# Shaping a nanobody against a PepSY domain-containing protein

A tryptophan on one of the target's strands, together with nearby aliphatic side chains, offers a binder a hydrophobic patch beside a helix rich in charged and polar groups. The target is a PepSY domain-containing protein from Actinomycetaceae, possibly a single domain of it, and the binder is a 119-residue nanobody. All structures and binding outcomes here are computed predictions, not experimental measurements.

Target sequence: MSWPHISVEIDQSHTIKTIISGLTTYLEAPTLAEARQKASAYIGQYATKLGRTLTVKVSDPEGKWTIKVAPDGTVSGLPTVKRSFFARKRSRHAR

Starting nanobody: QVKLQESGGGLVQPGESLTLSCAVSVRISSLSSLGWYRQAPGKQREMVASITSSGSTSYLDSVKGRFTVSRDNTKNTVKLQMNSLKPEDTAIYYCNAALFEGWSTENYWGQGTQVTVSS

Predicted starting complex, target first:
Amino acid sequence: MSWPHISVEIDQSHTIKTIISGLTTYLEAPTLAEARQKASAYIGQYATKLGRTLTVKVSDPEGKWTIKVAPDGTVSGLPTVKRSFFARKRSRHAR
Amino acid sequence: QVKLQESGGGLVQPGESLTLSCAVSVRISSLSSLGWYRQAPGKQREMVASITSSGSTSYLDSVKGRFTVSRDNTKNTVKLQMNSLKPEDTAIYYCNAALFEGWSTENYWGQGTQVTVSS
Repeated sequence: MSWPHISVEIDQSHTIKTIISGLTTYLEAPTLAEARQKASAYIGQYATKLGRTLTVKVSDPEGKWTIKVAPDGTVSGLPTVKRSFFARKRSRHAR
Repeated sequence: QVKLQESGGGLVQPGESLTLSCAVSVRISSLSSLGWYRQAPGKQREMVASITSSGSTSYLDSVKGRFTVSRDNTKNTVKLQMNSLKPEDTAIYYCNAALFEGWSTENYWGQGTQVTVSS
């Protein structure tokens, strides 16, 4: 379940530090959006080798998440909750 | 919807080259990335190469130095130049397009073109 241990850190310069079971690889991208895409593609290659979707702990300048990366690079496991709660400051909302 | 149509596959001998091309039905500048995946018999589909709107590329380790992905925004195409082909490169090659928002992805696929490298 928890193996392999995979983490990705993207810094302010968009350097991608990927750690898979203690083995570190560095990648580079010109923007945060492209860094996320490149990281996802790289982890997808490992998912293909293992024949399953992988759980990855990610950290970037905008936050931290636990995501799942499928062999085709598709990312899931992110919350799909509406973000409007913060932006609207509604006093009454169920949700 | 985004339609992708591959061409350029075929049968070649080891060491030869092929160029795959993919026509895309929308402006490719509106997509987050374009690329190529492949699937050999009995195996899962795997990423081969990808290219972003800024031109940043990623490659499967086993094809680095042999394959080159490129895009032409004017012709709305993405290409894969495959040099020094090996029998293990035999697969159906699929053009892929992706839209990213944050870490979330949406993928679009072509129907595939066969590449066969005889042993």

Residues are numbered sequentially along each chain, not by an antibody scheme. At the start, the binder's third complementarity-determining loop, CDR3, lays Trp103 against the patch around target Trp65. CDR2 meets the helix at target Glu34, and the framework reaches target Asp72. Each design makes one change to the parent, meaning the best design so far.

## p.Ser104Phe

Problem: Binder Ser104, in CDR3, only grazes target Leu78. What happens with phenylalanine in its place?

Solution: The design ranks lower, and the parent stays. The calculation finds no reliable binding arrangement, so there are no new contacts to read. A large ring may be hard to fit beside binder Trp103, even with a leucine nearby.

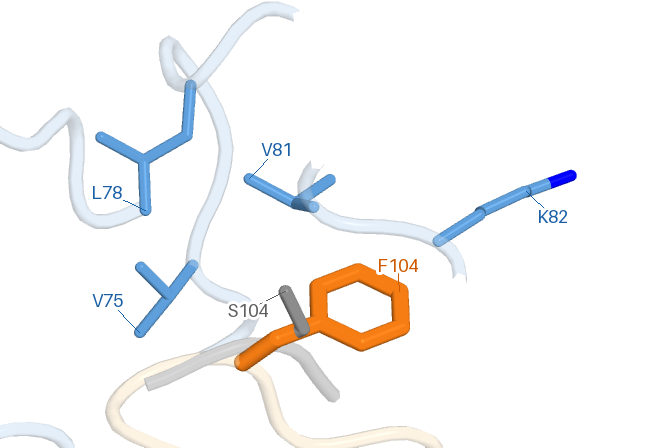
The p.Ser104Phe change, with the old side chain in gray, the new one in orange, and target Val75, Leu78, Val81 and Lys82 in blue. In every panel, a dashed line is a polar contact in that particular model; the text goes by what most predictions agree on, which may be fewer bonds.

## p.Asn107Tyr

Problem: Asn107 in the binder's CDR3 hydrogen-bonds to target Thr74. How does tyrosine fare here?

Solution: The change is predicted to be deleterious and is dropped. The nanobody can no longer be placed with confidence. Tyrosine can also form hydrogen bonds, but its hydroxyl lies much farther from the backbone and probably cannot stand in for the short amide.

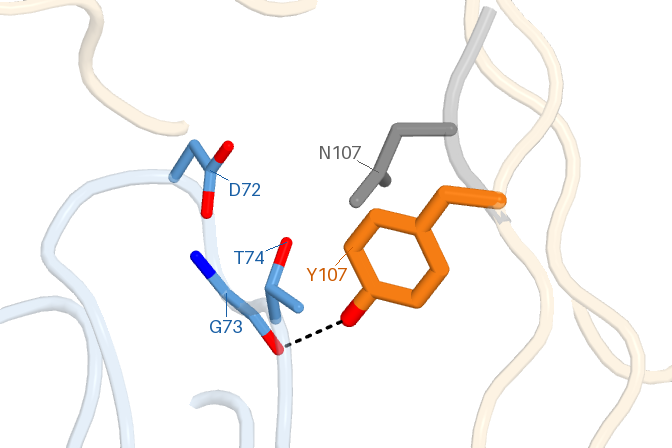
The p.Asn107Tyr change beside target Asp72, Gly73 and Thr74.

## p.Gly102Tyr

Problem: Binder Gly102, in CDR3, makes marginal contact with target Arg36. What is the effect of a tyrosine?

Solution: The predicted effect is strongly negative, so glycine remains. No dependable model of the complex emerges. Glycine takes little room and permits unusual backbone angles, either of which may help seat the neighboring binder Trp103.

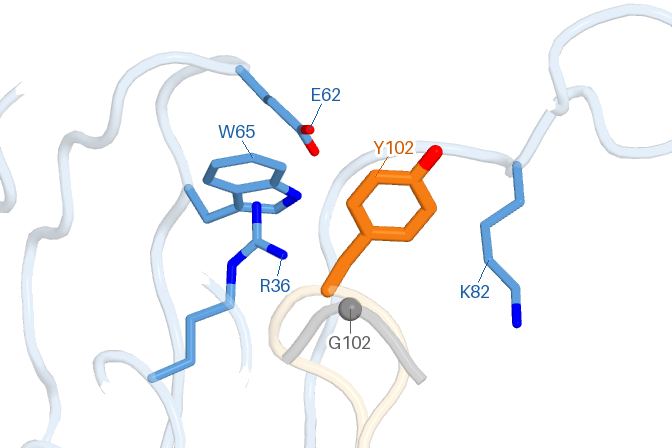
The p.Gly102Tyr change with target Arg36, Glu62, Trp65 and Lys82.

## p.Ser58Gln

Problem: Ser58 in the binder's CDR2 scarcely reaches Lys38 on the target helix. How does glutamine compare?

Solution: This design ranks higher and becomes the parent. Gln58 now rests against target Lys38. The longer side chain likely spans a gap that serine leaves open, while its neutral, polar tip suits a charged surface.

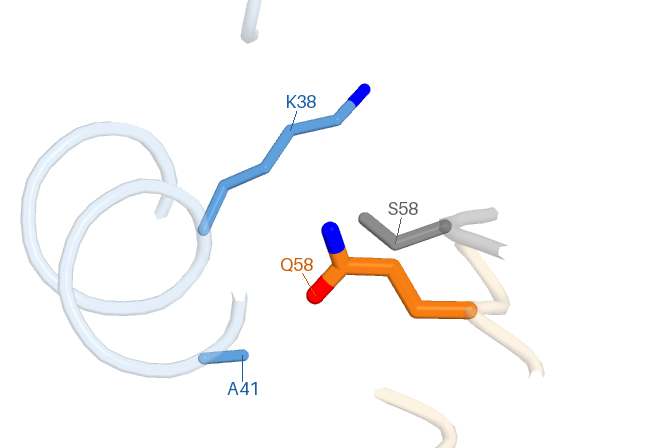
The p.Ser58Gln change near target Lys38 and Ala41.

## p.Thr105Phe

Problem: Binder Thr105, in CDR3, brushes Val75 on a target strand. What follows when it becomes phenylalanine?

Solution: The calculation strongly disfavors the change, and it is discarded. The binder's position becomes uncertain. Pairing a ring with valine is chemically reasonable, but the loop may run too close to the strand to admit one.

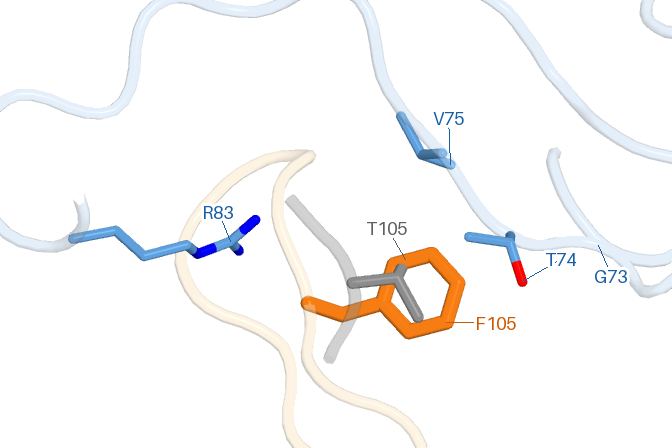
The p.Thr105Phe change with target Gly73, Thr74, Val75 and Arg83.

## p.Tyr59Met

Problem: In the parent, CDR2 residue Tyr59 has only a glancing contact with target Gln45. What does methionine do there?

Solution: The change is predicted to be neutral, and the parent keeps its tyrosine. Met59 touches target Gln45 just as lightly, which suggests that neither side chain contributes much to the interface.

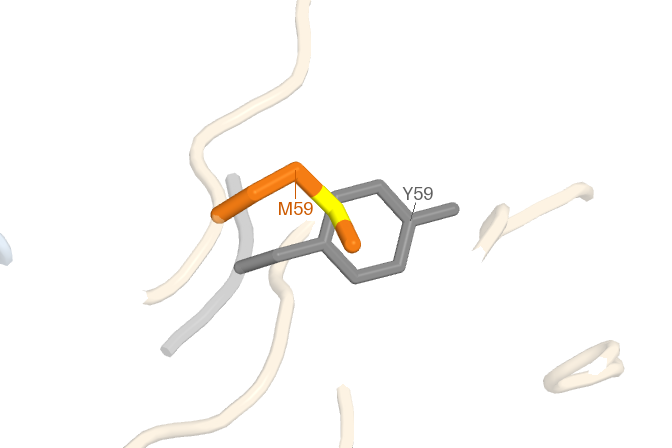
The p.Tyr59Met change, with no target residue close enough to be drawn.

## p.Ser54Asp

Problem: Binder Ser54, in CDR2, forms a hydrogen bond with target Glu34. Where does a design with aspartate rank?

Solution: It ranks far lower and is set aside. The modelled complex is too uncertain to interpret. A plausible cause is that a hydroxyl able to donate a hydrogen bond to Glu34 gives way to a negative charge that repels it.

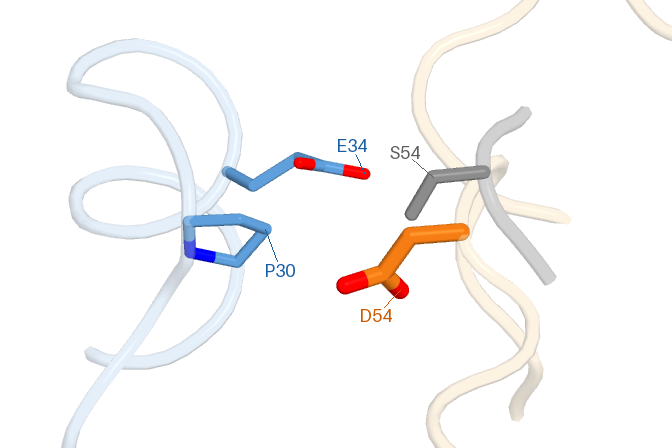
The p.Ser54Asp change beside target Pro30 and Glu34.

## p.Thr105Ser

Problem: Binder Thr105 still makes only slight contact with target Val75. What happens when serine replaces it, removing a methyl group?

Solution: The change is predicted to be beneficial and is carried forward. Ser105 forms a backbone-to-backbone hydrogen bond with target Val75, and its side chain also bonds to that residue's backbone. Elsewhere, binder Phe100 gains contact with Val75, while binder Gln44 loses its hydrogen bond to the backbone of target Gly51. Shedding the branch probably lets CDR3 lie closer to the strand.

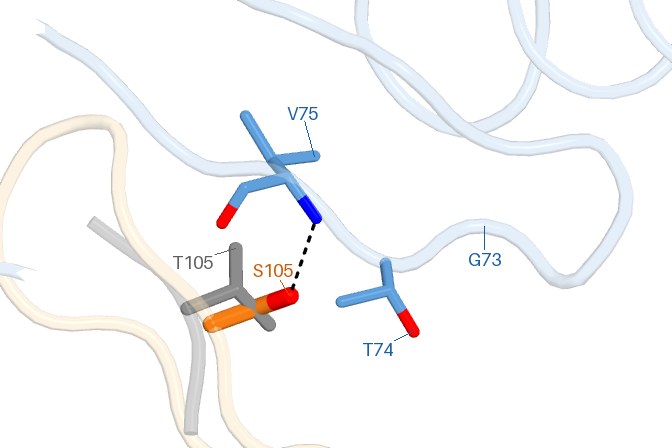
The p.Thr105Ser change alongside target Gly73, Thr74 and Val75.

## p.Thr52Asp

Problem: Thr52 in the binder's CDR2 lies against target Glu34 and hydrogen-bonds to it. How does aspartate fare at this position?

Solution: The calculation favors it, making this design the new parent. Asp52 forms a salt bridge with target Lys38 and sits against target Pro30. Binder Ser33 gains packing and a hydrogen bond with target Gln37, and binder Ser53 gains a backbone hydrogen bond to Glu34. In exchange, binder Ser54 gives up its bonds to Glu34, and binder Gln44 leaves target Gly51.

The contrast with p.Ser54Asp suggests that an acid suits this loop where it can reach a positive partner, though the rearranged neighbors may also contribute.

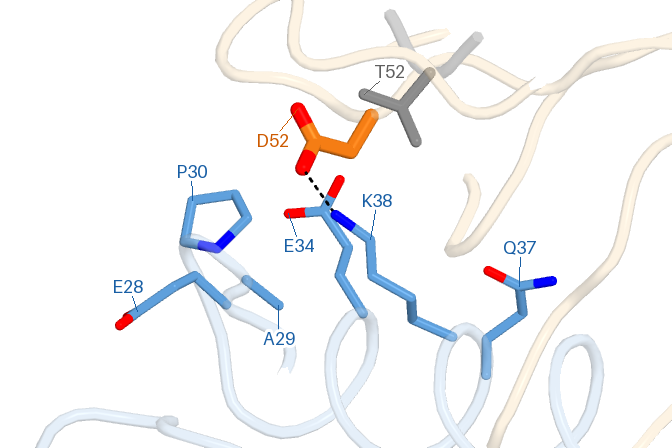
The p.Thr52Asp change among target Glu28, Ala29, Pro30, Glu34, Gln37 and Lys38.

## p.Gly102Thr

Problem: Binder Gly102 remains at the fringe of target Arg36. What does threonine, a modest but branched residue, do here?

Solution: The predicted effect is negative, and the parent stands. Thr102 engages Arg36 no more than glycine does, and the nanobody shifts on the target. Binder Arg45 gains a salt bridge with target Asp72, while binder Phe100 gains contact with target Ala33 and a backbone hydrogen bond to Arg36. However, binder Ser105 loses its packing and side-chain hydrogen bond with target Val75, and binder Trp109 leaves Asp72. These losses apparently outweigh the gains.

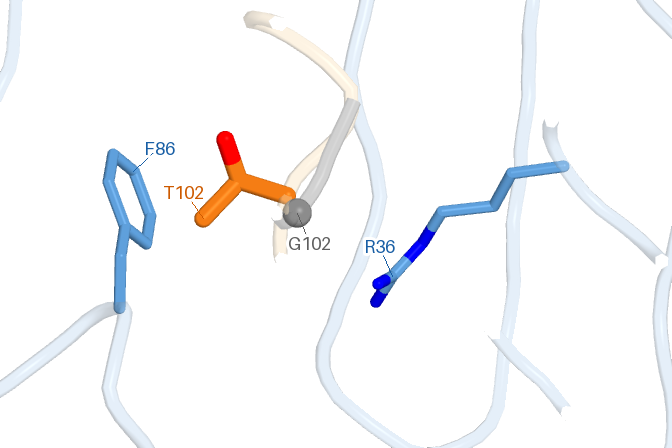
The p.Gly102Thr change near target Arg36 and Phe86.

## p.Ser33Ala

Problem: Binder Ser33, in CDR1, both touches and hydrogen-bonds to target Gln37. What is the effect of alanine, which lacks the hydroxyl?

Solution: The design ranks about level with the parent and is not adopted. Ala33 stays against Gln37 without the hydrogen bond, so that bond seems to add little as long as a small side chain fills the space.

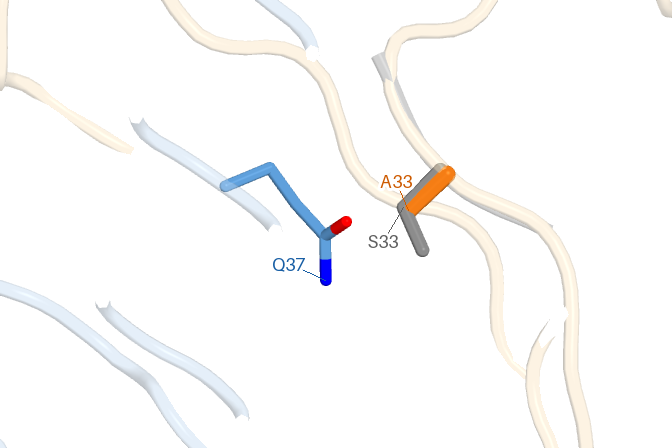
The p.Ser33Ala change beside target Gln37.

## p.Phe100Tyr

Problem: Phe100 in the binder's CDR3 nestles among target Arg36, Gln37, Ser40 and Val75. What does adding a hydroxyl to its ring do?

Solution: The change is disfavored by the calculation, so phenylalanine stays. Tyr100 contacts target Ala33, Arg36 and Gln37 and hydrogen-bonds to Ser40, but no longer meets Val75. Binder Trp103 gains contact with target Ala39. Meanwhile, binder Ser105 loses its packing and hydrogen bond with Val75, and binder Trp109 parts from target Asp72. Accommodating the hydroxyl may draw the loop toward the helix at the strand's expense.

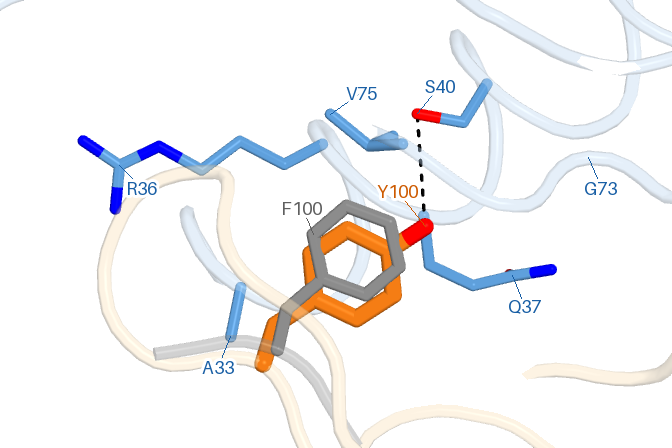
The p.Phe100Tyr change with target Ala33, Arg36, Gln37, Ser40, Gly73 and Val75.

## p.Phe100Leu

Problem: Binder Phe100 links target Arg36, Gln37 and Ser40 on the helix with Val75 on the strand. How does the smaller, still hydrophobic leucine compare?

Solution: The design ranks lower and is dropped. Leu100 keeps only Arg36 and Gln37. Binder Ser32 and Trp103 gain contacts with target Ala33 and Ala39, respectively, but binder Ser33 loses its hydrogen bond to Gln37, and binder Ser105 loses its hold on Val75. Taken with the tyrosine result, this suggests that phenylalanine has the size and shape to span helix and strand.

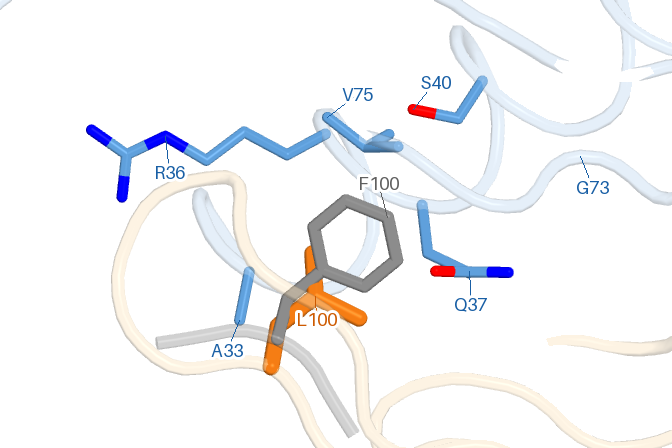
The p.Phe100Leu change amid target Ala33, Arg36, Gln37, Ser40, Gly73 and Val75.

## p.Ser104Ala

Problem: Binder Ser104 lies just within reach of target Leu78. What happens when it is trimmed to alanine?

Solution: The predicted effect is neutral, and serine is retained. Ala104 makes the same faint contact. The hydroxyl appears dispensable, which points to bulk as the likelier trouble with phenylalanine here.

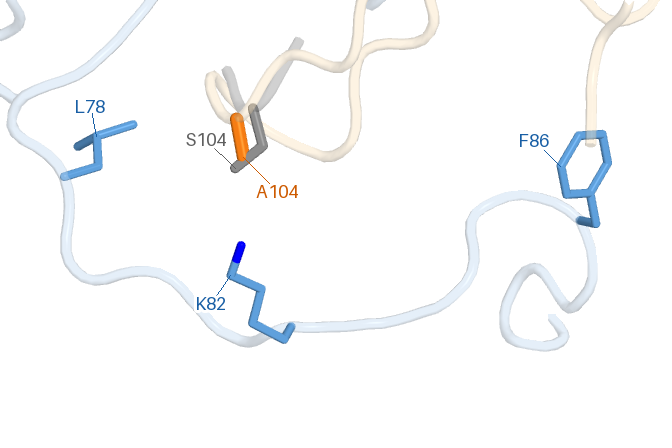
The p.Ser104Ala change near target Leu78, Lys82 and Phe86.

## p.Ser105Leu

Problem: Binder Ser105 rests on target Val75 and hydrogen-bonds to its backbone. How does leucine fare beside this valine?

Solution: The change is predicted to be strongly deleterious and is not kept. No trustworthy placement of the binder results. Leucine removes the hydroxyl and adds bulk, and the results with serine, threonine and phenylalanine also fit a tight space that best suits a small polar residue.

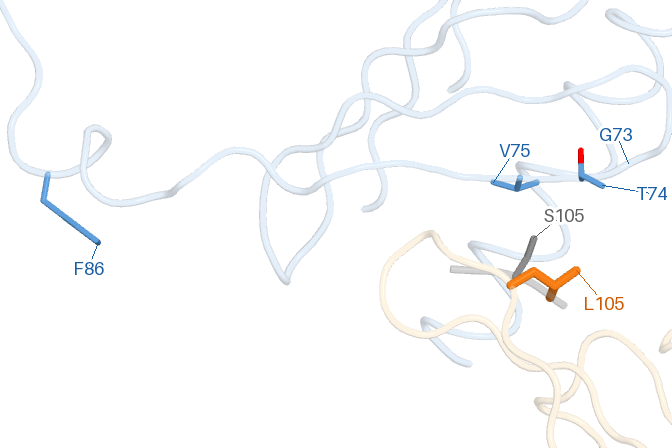
The p.Ser105Leu change with target Gly73, Thr74, Val75 and Phe86.

## p.Ser56Asn

Problem: Ser56 in the binder's CDR2 skims target Lys38. What comes of lengthening it to asparagine?

Solution: The calculation disfavors this design, leaving the parent in place. Asn56 finds no consistent partner on the target. Binder Gln58 also loses its packing with Lys38, as binder Ser105 does with target Val75. The amide may unsettle nearby Gln58 while adding nothing itself.

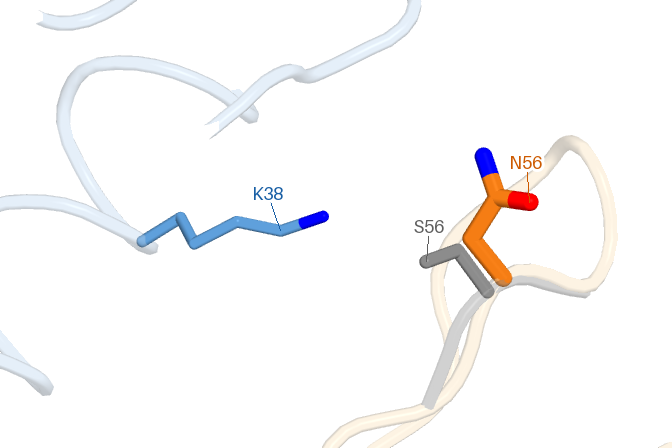
The p.Ser56Asn change beside target Lys38.

## p.Ser33Asn

Problem: Binder Ser33 still leans on target Gln37 and hydrogen-bonds to it. What is the effect of asparagine, a larger polar residue?

Solution: The design ranks far lower, and serine stays. Asn33 touches Gln37 without a hydrogen bond, and binder Ser105 loses its packing with target Val75. Alanine gives up the same bond harmlessly, so crowding is a likelier cause, although the contacts do not explain so large a drop.

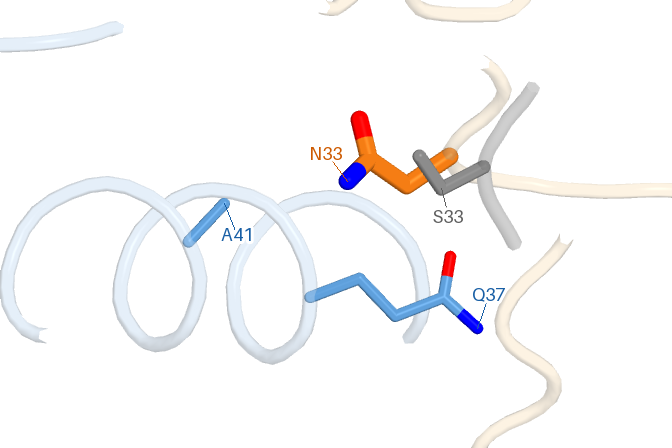
The p.Ser33Asn change near target Gln37 and Ala41.

## The final design: p.Thr52Asp, p.Ser58Gln and p.Thr105Ser

The best design overall carries these three changes. It ranks far higher than the starting nanobody, and its interface is predicted with confidence.

Final nanobody: QVKLQESGGGLVQPGESLTLSCAVSVRISSLSSLGWYRQAPGKQREMVASIDSSGSTQYLDSVKGRFTVSRDNTKNTVKLQMNSLKPEDTAIYYCNAALFEGWSSENYWGQGTQVTVSS

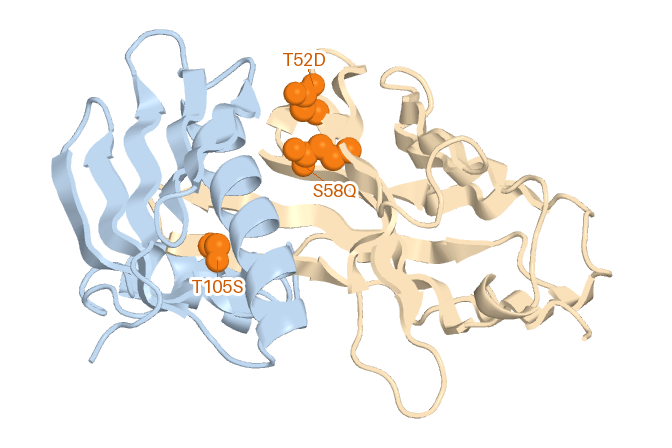
The whole final complex, with the target in pale blue, the binder in pale orange, and the side chains that differ from the start as orange spheres.

## What this target wants from a binder

The predictions favor an aromatic core in CDR3. Binder Trp103, which is never varied, lies against target Ile10, Arg36, Val58, Trp65 and Ile67 and hydrogen-bonds to Asp60. Binder Phe100 bridges the helix and target Val75, and is preferred to tyrosine or leucine. Around them, the calculation favors glycine at binder position 102, serine or alanine at 104, serine at 105 to bond with the Val75 backbone, and asparagine at 107 to bond with target Thr74. Framework residues Tyr37 and Trp109, also untested, hold target Asp72.

Along the helix, the predictions favor well-placed polar groups. Binder Asp52 and Gln58 engage target Lys38, and binder Ser53 bonds to target Glu34. A small residue, serine or alanine, suits binder position 33 opposite target Gln37.

The predictions argue against bulk at binder positions 102, 104, 105 and 107, aspartate at 54, and asparagine at 33 or 56. Several disfavored designs gain contacts elsewhere while loosening binder Ser105 from target Val75, so a close fit along that strand appears worth protecting.